# Substitutions in a minibinder against a Salix phosphotransfer protein

Our target is a histidine-containing phosphotransfer protein from Salix, possibly a single domain of it.

Target sequence: MKRNPNFVEEVVTLFYSDSARFIHNIEQAMISKPNIDYGKLDDYMHQFKGSSSSFGAKKVKKECSQFRECCSAGNIEGCIKTFRQLKLEHATLKRKLETYFQLVKQAGIAERR

Starting binder: SEERELERELLRPLIMLQILERILKKAKRREENSDSDSSSDKSGAISFVESLIAIYFSKFIDLVDKLD

Modelled complex:
């Protein structure tokens, strides 16, 4: 009767599902023609920042703030660089979480002597 | 040694989250087993536990993010 879902893993899964949608929407908005809509980019990143803040992803939140500054300045090069860094921090945290959960799962499955 | 200290720090919020989840599940089970006139969510206690869960979850994620 040990089928209780891992609460922490469920919350992590939801965050990464939502953030993947934010990343997709931002990518689509950045390739829109004829002009980039900085207002739309800022709105998506505002939501992403809020989600990251609530989750505790401080490095991702920091990149969201920096991206929003670039949006306010109309600095597309800064937006691109910051978004690339954001995706890196986002993926790095995901990998760290997956590694930690695997270690916990193995310890919970493996018998302790 | 710094990595081991961080791993130990990860245990505290993780353990607290396990305890808080158990408390929350117990409160919800009590709600199901209590008298029918108890239809108001005992929202103060459940809401407080949910707030604590949010705090400790954020601490847990912050610590994981610091891992090398």
């Amino acid at each position: 009767m040990k089928r209780n879902p891992n609460f922490v893993e469920e919350v992590v899964t939801l965050f990464y599902s939502d953030s993947a949608r934010f990343i997709h929407n931002i990518e689509q908005a950045m390739i829109s023609k004829p002009n980039i809509d900085y207002g739309k980019l800022d709105d998506y990143m505002h939501q992403f920042k809020g989600s990251s803040s609530s989750f505790g992803a401080k490095k991702v939140k920091k990149e969201c703030s920096q991206f929003r500054e670039c949006c306010s300045a109309g600095n597309i090069e800064g937006c691109i660089k910051t978004f690339r860094q954001l995706k890196l921090e986002h993926a790095t945290l995901k990998r760290k979480l997956e590694t930690y959960f695997q270690l916990v799962k193995q310890a919970g499955i493996a018998e302790r002597r | 040694s710094e990595e081991r200290e961080l791993e130990r720090e990860l245990l505290r919020p993780l353990i607290m989250l396990q305890i808080l989840e158990r408390i929350l599940k117990k409160a919800k089970r009590r709600e199901e087993n209590s008298d029918s006139d108890s239809s108001s969510d005992k929202s103060g206690a459940i809401s407080f536990v949910e707030s604590l869960i949010a705090i400790y979850f954020s601490k847990f994620i912050d610590l994981v993010d610091k891992l090398d």

Every structure and binding effect here is computed, and none has been measured.

## F57H/L67G

The short version for F57H/L67G: worse predicted binding than the starting design, our reference. Binder F57, on helix 2, packs against target V8, V11 and F55, while L67, in the tail, grazes target K96. The variant cannot be placed reliably on the target. Histidine is polar for that hydrophobic patch and glycine loosens the tail, so either could be responsible.

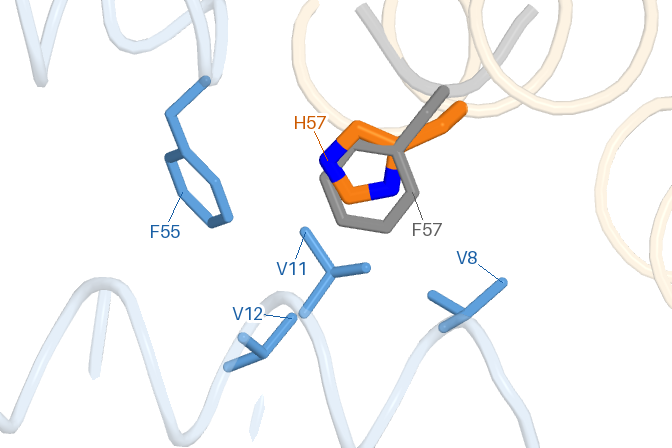
F57H beside target V8, V11, V12 and F55, with the old side chain gray, the new one orange and target residues blue. In every panel, a dashed line is a polar contact in that particular model; the description keeps to bonds found in a majority of the models.

## L17Y

We would expect L17Y to bind about as tightly as the reference. Binder L17, on helix 1, rests on target V8; tyrosine keeps that contact and reaches F7 too. Binder D65 also gains a backbone hydrogen bond with target K59. There seems to be room for a ring, but no clear reward, so leucine stays.

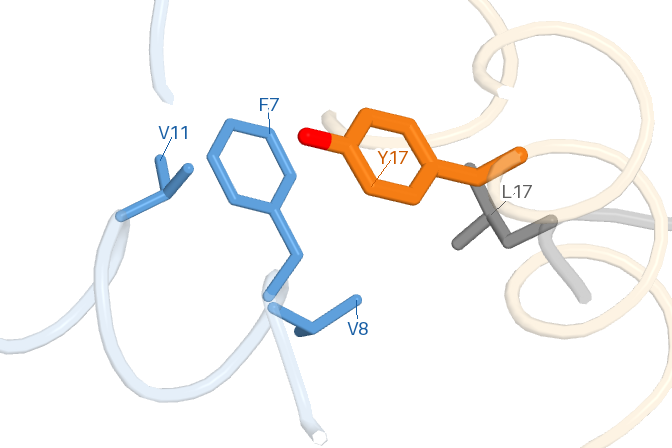
L17Y with target F7, V8 and V11.

## Q18E

Variant Q18E, set against the target, gives a predicted gain in affinity. The glutamine, on binder helix 1, has no lasting contact, and the glutamate only brushes target N6. Meanwhile, binder F60 loses its packing on target F101. These contacts do not explain the gain. We carry E18 forward in the new reference.

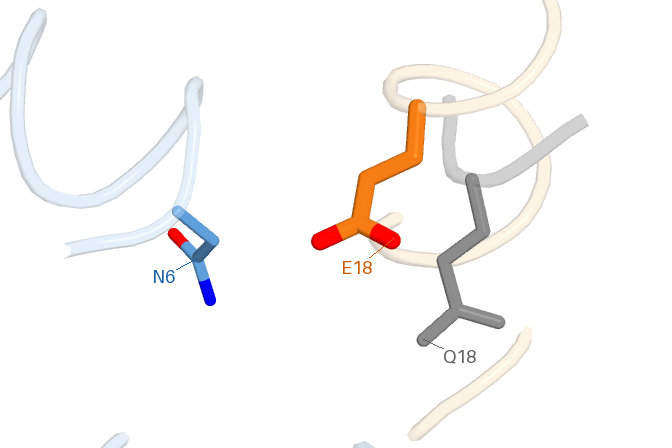
Q18E beside target N6.

## E21L/D65R

For E21L/D65R, the prediction is strongly unfavorable. In the reference, E21 on binder helix 1 packs against target F7. D65, on helix 2, forms salt bridges with target K59 and K96, plus a backbone hydrogen bond with K96. The variant has no dependable binding arrangement. Putting a positive charge between lysines plausibly hurts, though we cannot separate that from the leucine's effect. We keep neither.

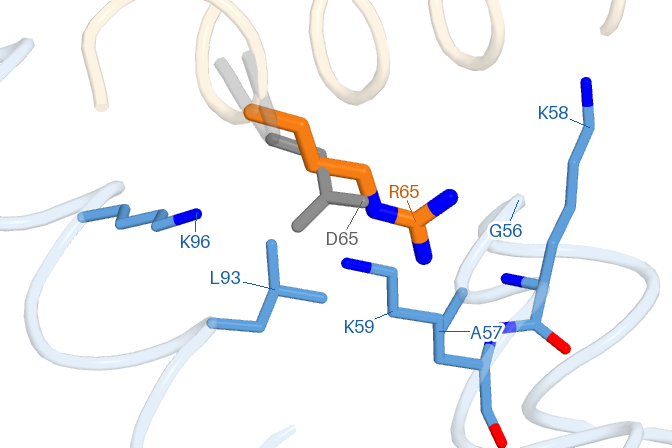
D65R, laid onto the earlier design's pose, with target G56, A57, K58, K59, L93 and K96.

## V64Y

In brief, V64Y is predicted to bind far worse. The valine, on binder helix 2, nestles against target K96, L97 and Y100, and with tyrosine the modelled complex becomes uncertain. I would infer that this space suits a compact hydrophobic group and cannot take a large ring. Valine stays.

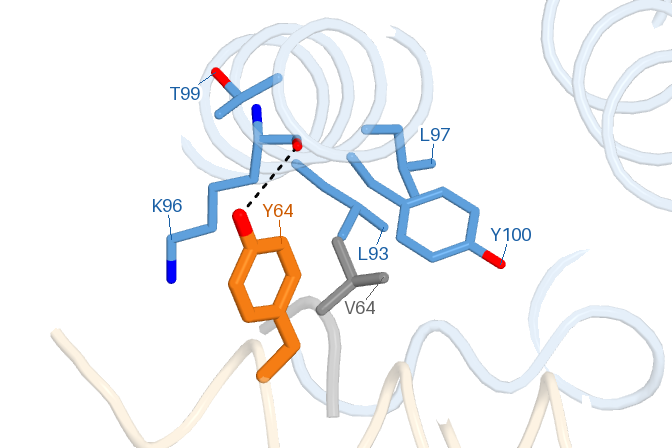
V64Y among target L93, K96, L97, T99 and Y100.

## F57Y

F57Y should bind about as well as the reference, by prediction. Tyrosine keeps the phenylalanine's packing on target V11 and F55 but gives up V8. Elsewhere, binder E18 settles against target N6 and F7, hydrogen bonding to the F7 backbone, while binder I53 loses target F7 and binder I61 loses target L97. Gains and losses may cancel, and the reference stands.

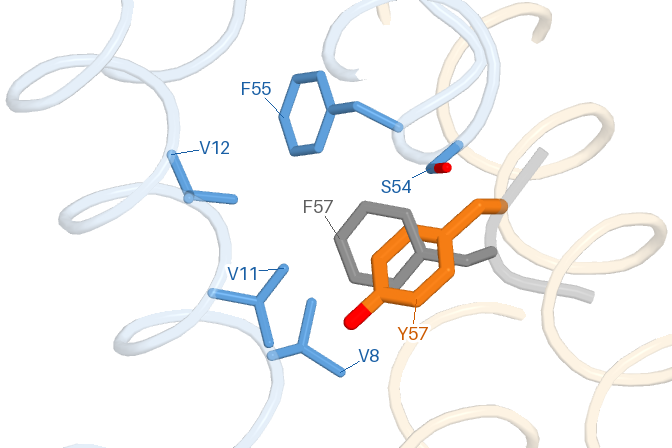
F57Y with target V8, V11, V12, S54 and F55.

## I53V/V64Q

Against this target, I53V/V64Q shows a large computed loss in affinity. Both positions lie on binder helix 2, with I53 touching target F7 and V64 touching K96, L97 and Y100. No convincing complex emerges for the variant. Glutamine, like tyrosine, is longer and more polar than valine and may fit poorly at 64, but shortening I53 could contribute too. Both substitutions are dropped.

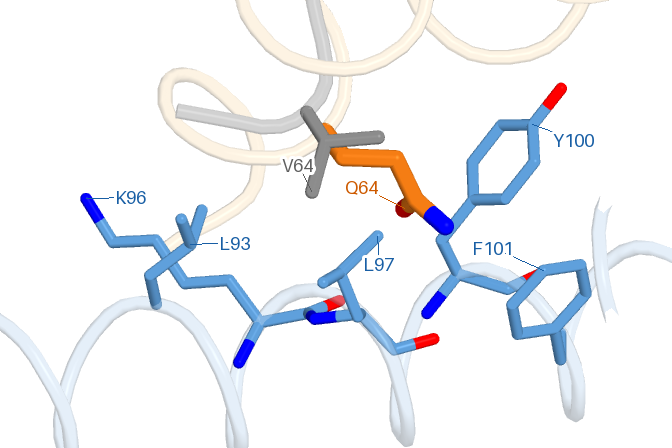
V64Q, laid onto the earlier design's pose, with target L93, K96, L97, Y100 and F101.

## F57M/L67M

The pairing of F57M/L67M with the target is predicted to be favorable. Binder M57 covers target V8, V11 and F55, just as phenylalanine does. M67 preserves the leucine's packing on target Y100 and its backbone hydrogen bond with K96, while binder L14 loses target V8.

With no new partners, the contacts leave the gain unexplained. Flexible methionines may fit these surfaces more comfortably, but we cannot credit either alone. Both enter the reference.

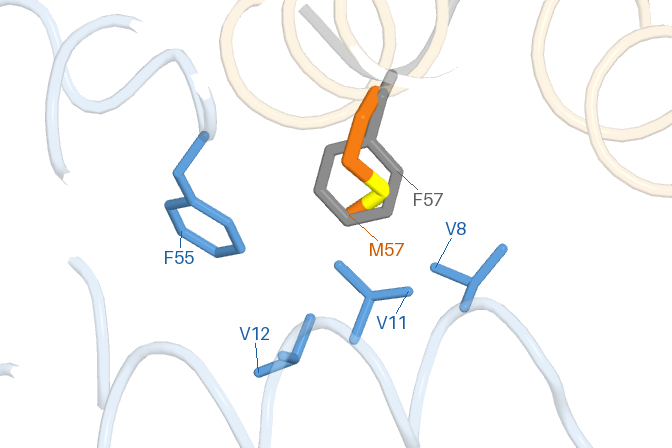
F57M beside target V8, V11, V12 and F55.

## L17E

The short answer for L17E: we predict much weaker binding. Binder L17 lies against target V8, and with glutamate there, the binder's placement becomes doubtful. Leucine and tyrosine both offer that valine a broad nonpolar surface, whereas a carboxylate would probably shed water without finding a partner. We retain leucine.

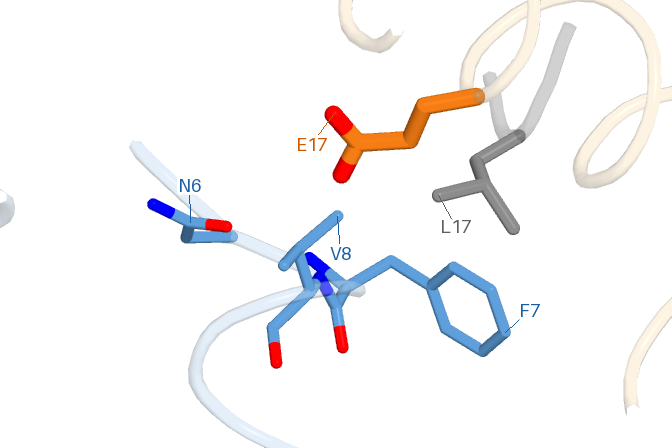
L17E, laid onto the earlier design's pose, with target N6, F7 and V8.

## A54K

One would expect A54K to hold the target about as tightly as the reference does. The alanine, on binder helix 2, just reaches target S54, and lysine packs against it more fully. The position probably sits at the rim, where a charge can remain in water. Alanine stays.

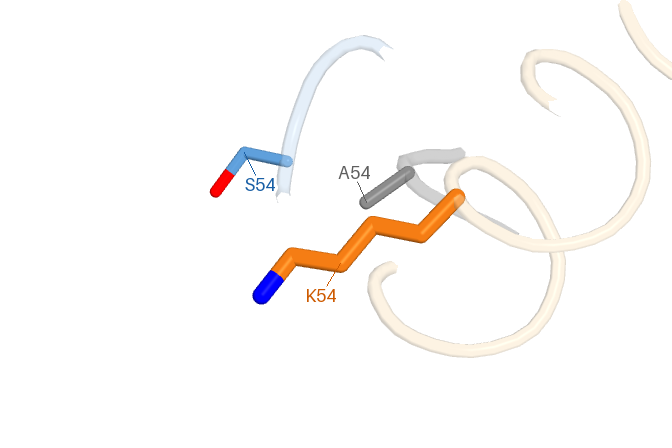
A54K beside target S54.

## L10I

Variant L10I brings essentially no change in predicted affinity. On binder helix 1, isoleucine turns a glancing contact with target Y100 into steadier packing, and binder L14 regains target V8. These similar hydrophobic side chains apparently serve equally well, so we keep L10.

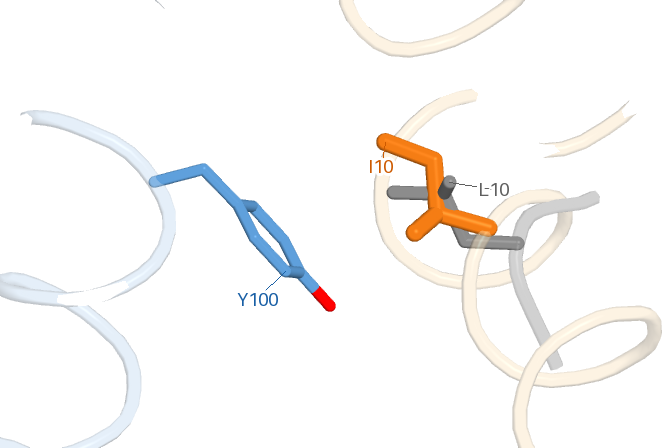
L10I beside target Y100.

## A54L

For A54L, we predict no real effect on binding. Binder L54 only skims target S54, as alanine does. A small polar serine offers little hydrophobic surface to bury, which may be why neither leucine nor lysine helps. The reference is unchanged.

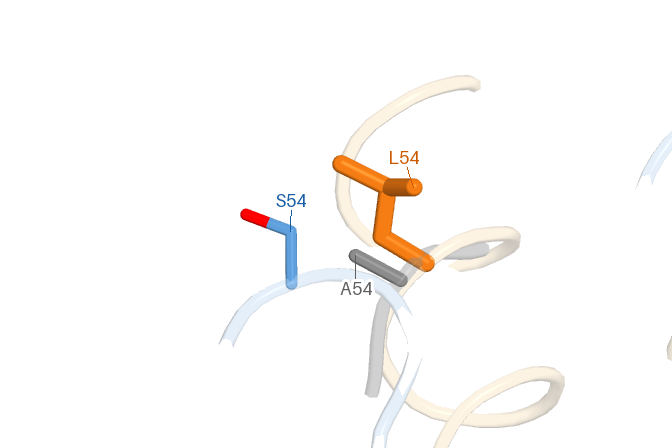
A54L beside target S54.

## F60Y

Put briefly, F60Y is expected to bind far worse. Binder F60, on helix 2, sits among target V8, L97 and Y100, and the tyrosine variant finds no trustworthy position on the target. The only addition is a hydroxyl, which suggests an enclosed site with no room or no hydrogen bond partner for it. Phenylalanine stays.

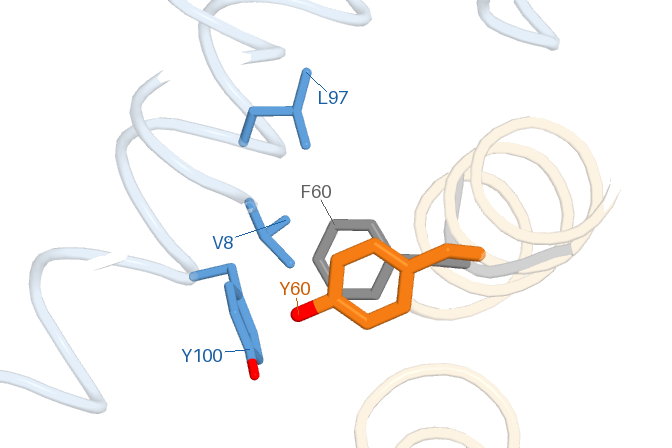
F60Y, laid onto the earlier design's pose, with target V8, L97 and Y100.

## F60K

We would expect F60K to bind much more weakly than the reference. It removes the binder ring that contacts target V8, L97 and Y100, and the complex is again poorly defined. Lysine would bring a charge into hydrophobic surroundings. Together with tyrosine, it suggests that this site resists polar groups, so we keep F60.

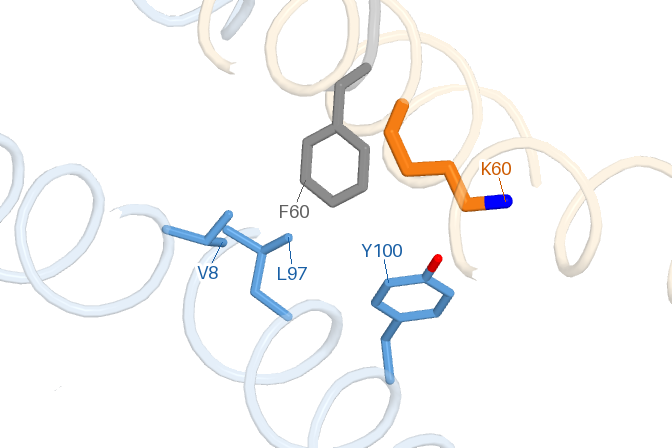
F60K among target V8, L97 and Y100.

## L14H

Variant L14H, judged against the target, gives a large predicted gain in affinity. The leucine, on binder helix 1, makes only light contact with target V8 and Y100. Histidine packs against both and hydrogen bonds to target N6 and Y100. Its ring can donate and accept hydrogen bonds, so it plausibly ties these separate stretches of the target together.

Around it, binder E7 gains packing on target L103, and binder E18 packs on target N6 and hydrogen bonds to the F7 backbone. Binder M57 loses target V8, and binder D65 loses its packing and salt bridge with target K59. H14 joins the reference.

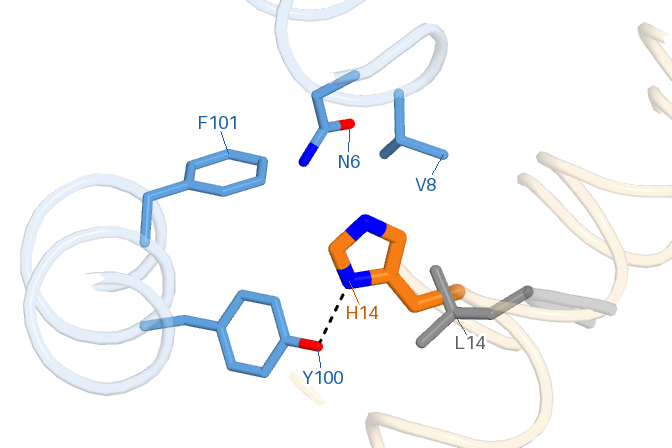
L14H with target N6, V8, Y100 and F101.

## I61V

The computed effect of I61V on binding is unfavorable. Binder I61, on helix 2, touches target F55, G56, L93 and L97; valine, a carbon shorter, no longer reaches L97. Binder E7 also loses target L103, and binder M67 loses its packing on target K96. New contacts from binder M57 to target V8, and from binder D65 to target K59 and L93, apparently do not compensate. The pocket seems to need isoleucine's length, and I61 stays.

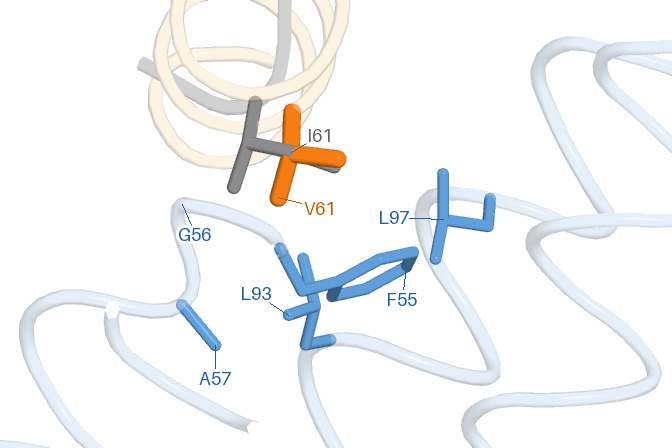
I61V among target F55, G56, A57, L93 and L97.

## E18H

In short, E18H means worse predicted binding. In the reference, binder E18 packs on target N6 and F7 and hydrogen bonds to the backbone of F7 and V8. Histidine trades all this for packing on target P5. Elsewhere, binder F60 gains target F101 and binder D65 gains target K59, while binder M67 loses its packing on target K96.

Target F7 and V8 begin a helix, where exposed backbone NH groups welcome a negative charge. That may explain why glutamate outperforms both histidine and glutamine. We keep E18.

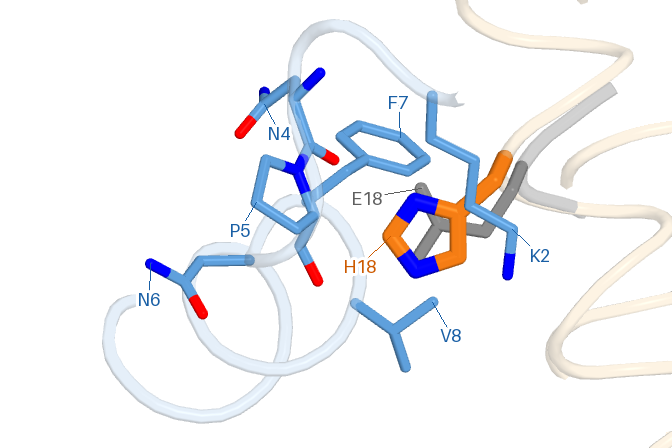
E18H with target K2, N4, P5, N6, F7 and V8.

## G44K

One would expect G44K to leave binding about where it is. Neither glycine nor lysine at this position on binder helix 2 makes sustained contact with the target, which fits the lack of effect. Glycine stays.

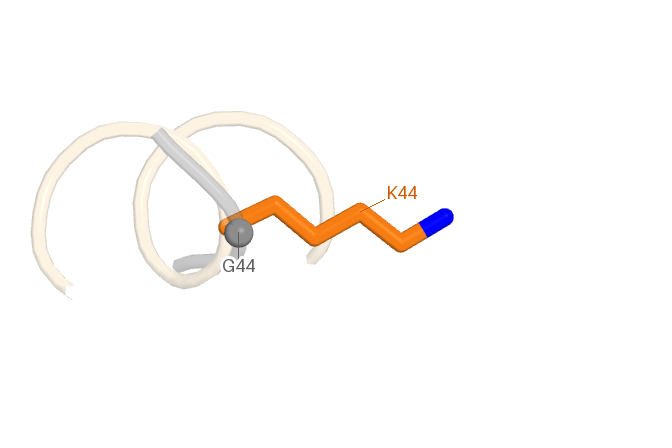
G44K, with no target residue close enough to be drawn.

## The resulting design and what the target favors

Our best design carries L14H/Q18E/F57M/L67M. It is predicted to bind far better than the starting design, with a confidently modelled interface.

Final binder: SEERELERELLRPHIMLEILERILKKAKRREENSDSDSSSDKSGAISFVESLIAIYMSKFIDLVDKMD

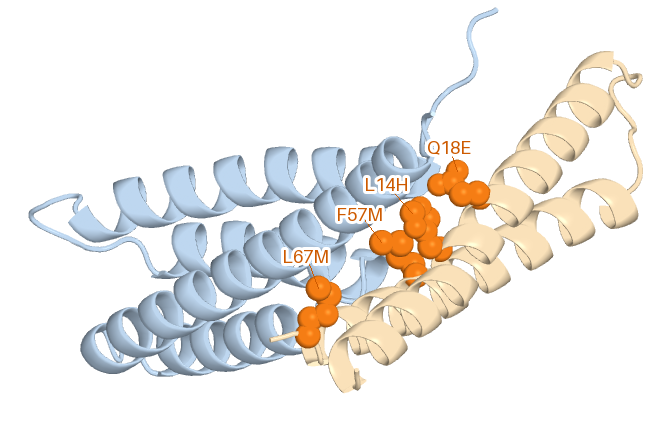
The whole final complex, with the target pale blue, the binder pale orange and side chains that differ from the start as orange spheres.

So what does this target want? The predictions favor a closely fitted hydrophobic center on binder helix 2: phenylalanine at 60 against target V8, L97 and Y100, isoleucine at 61 reaching from F55 to L97, and compact valine at 64. Methionines at binder positions 57 and 67 are favored as a pair, covering target V11 and F55 on one side and K96, T99 and Y100 on the other.

On helix 1, they favor precisely placed polar groups: histidine at 14 to link target N6 and Y100, and glutamate at 18 to cap the target helix at F7 and V8. Binder position 17 needs a nonpolar surface against target V8. Acidic binder residues at 62 and 65 sit by target K58 and K96, though neither is tested alone.

The predictions argue against a hydroxyl or positive charge at binder position 60, a large ring at 64, a shorter side chain at 61, and an acid at 17. The substitutions tried at 10, 44 and 54 make little predicted difference.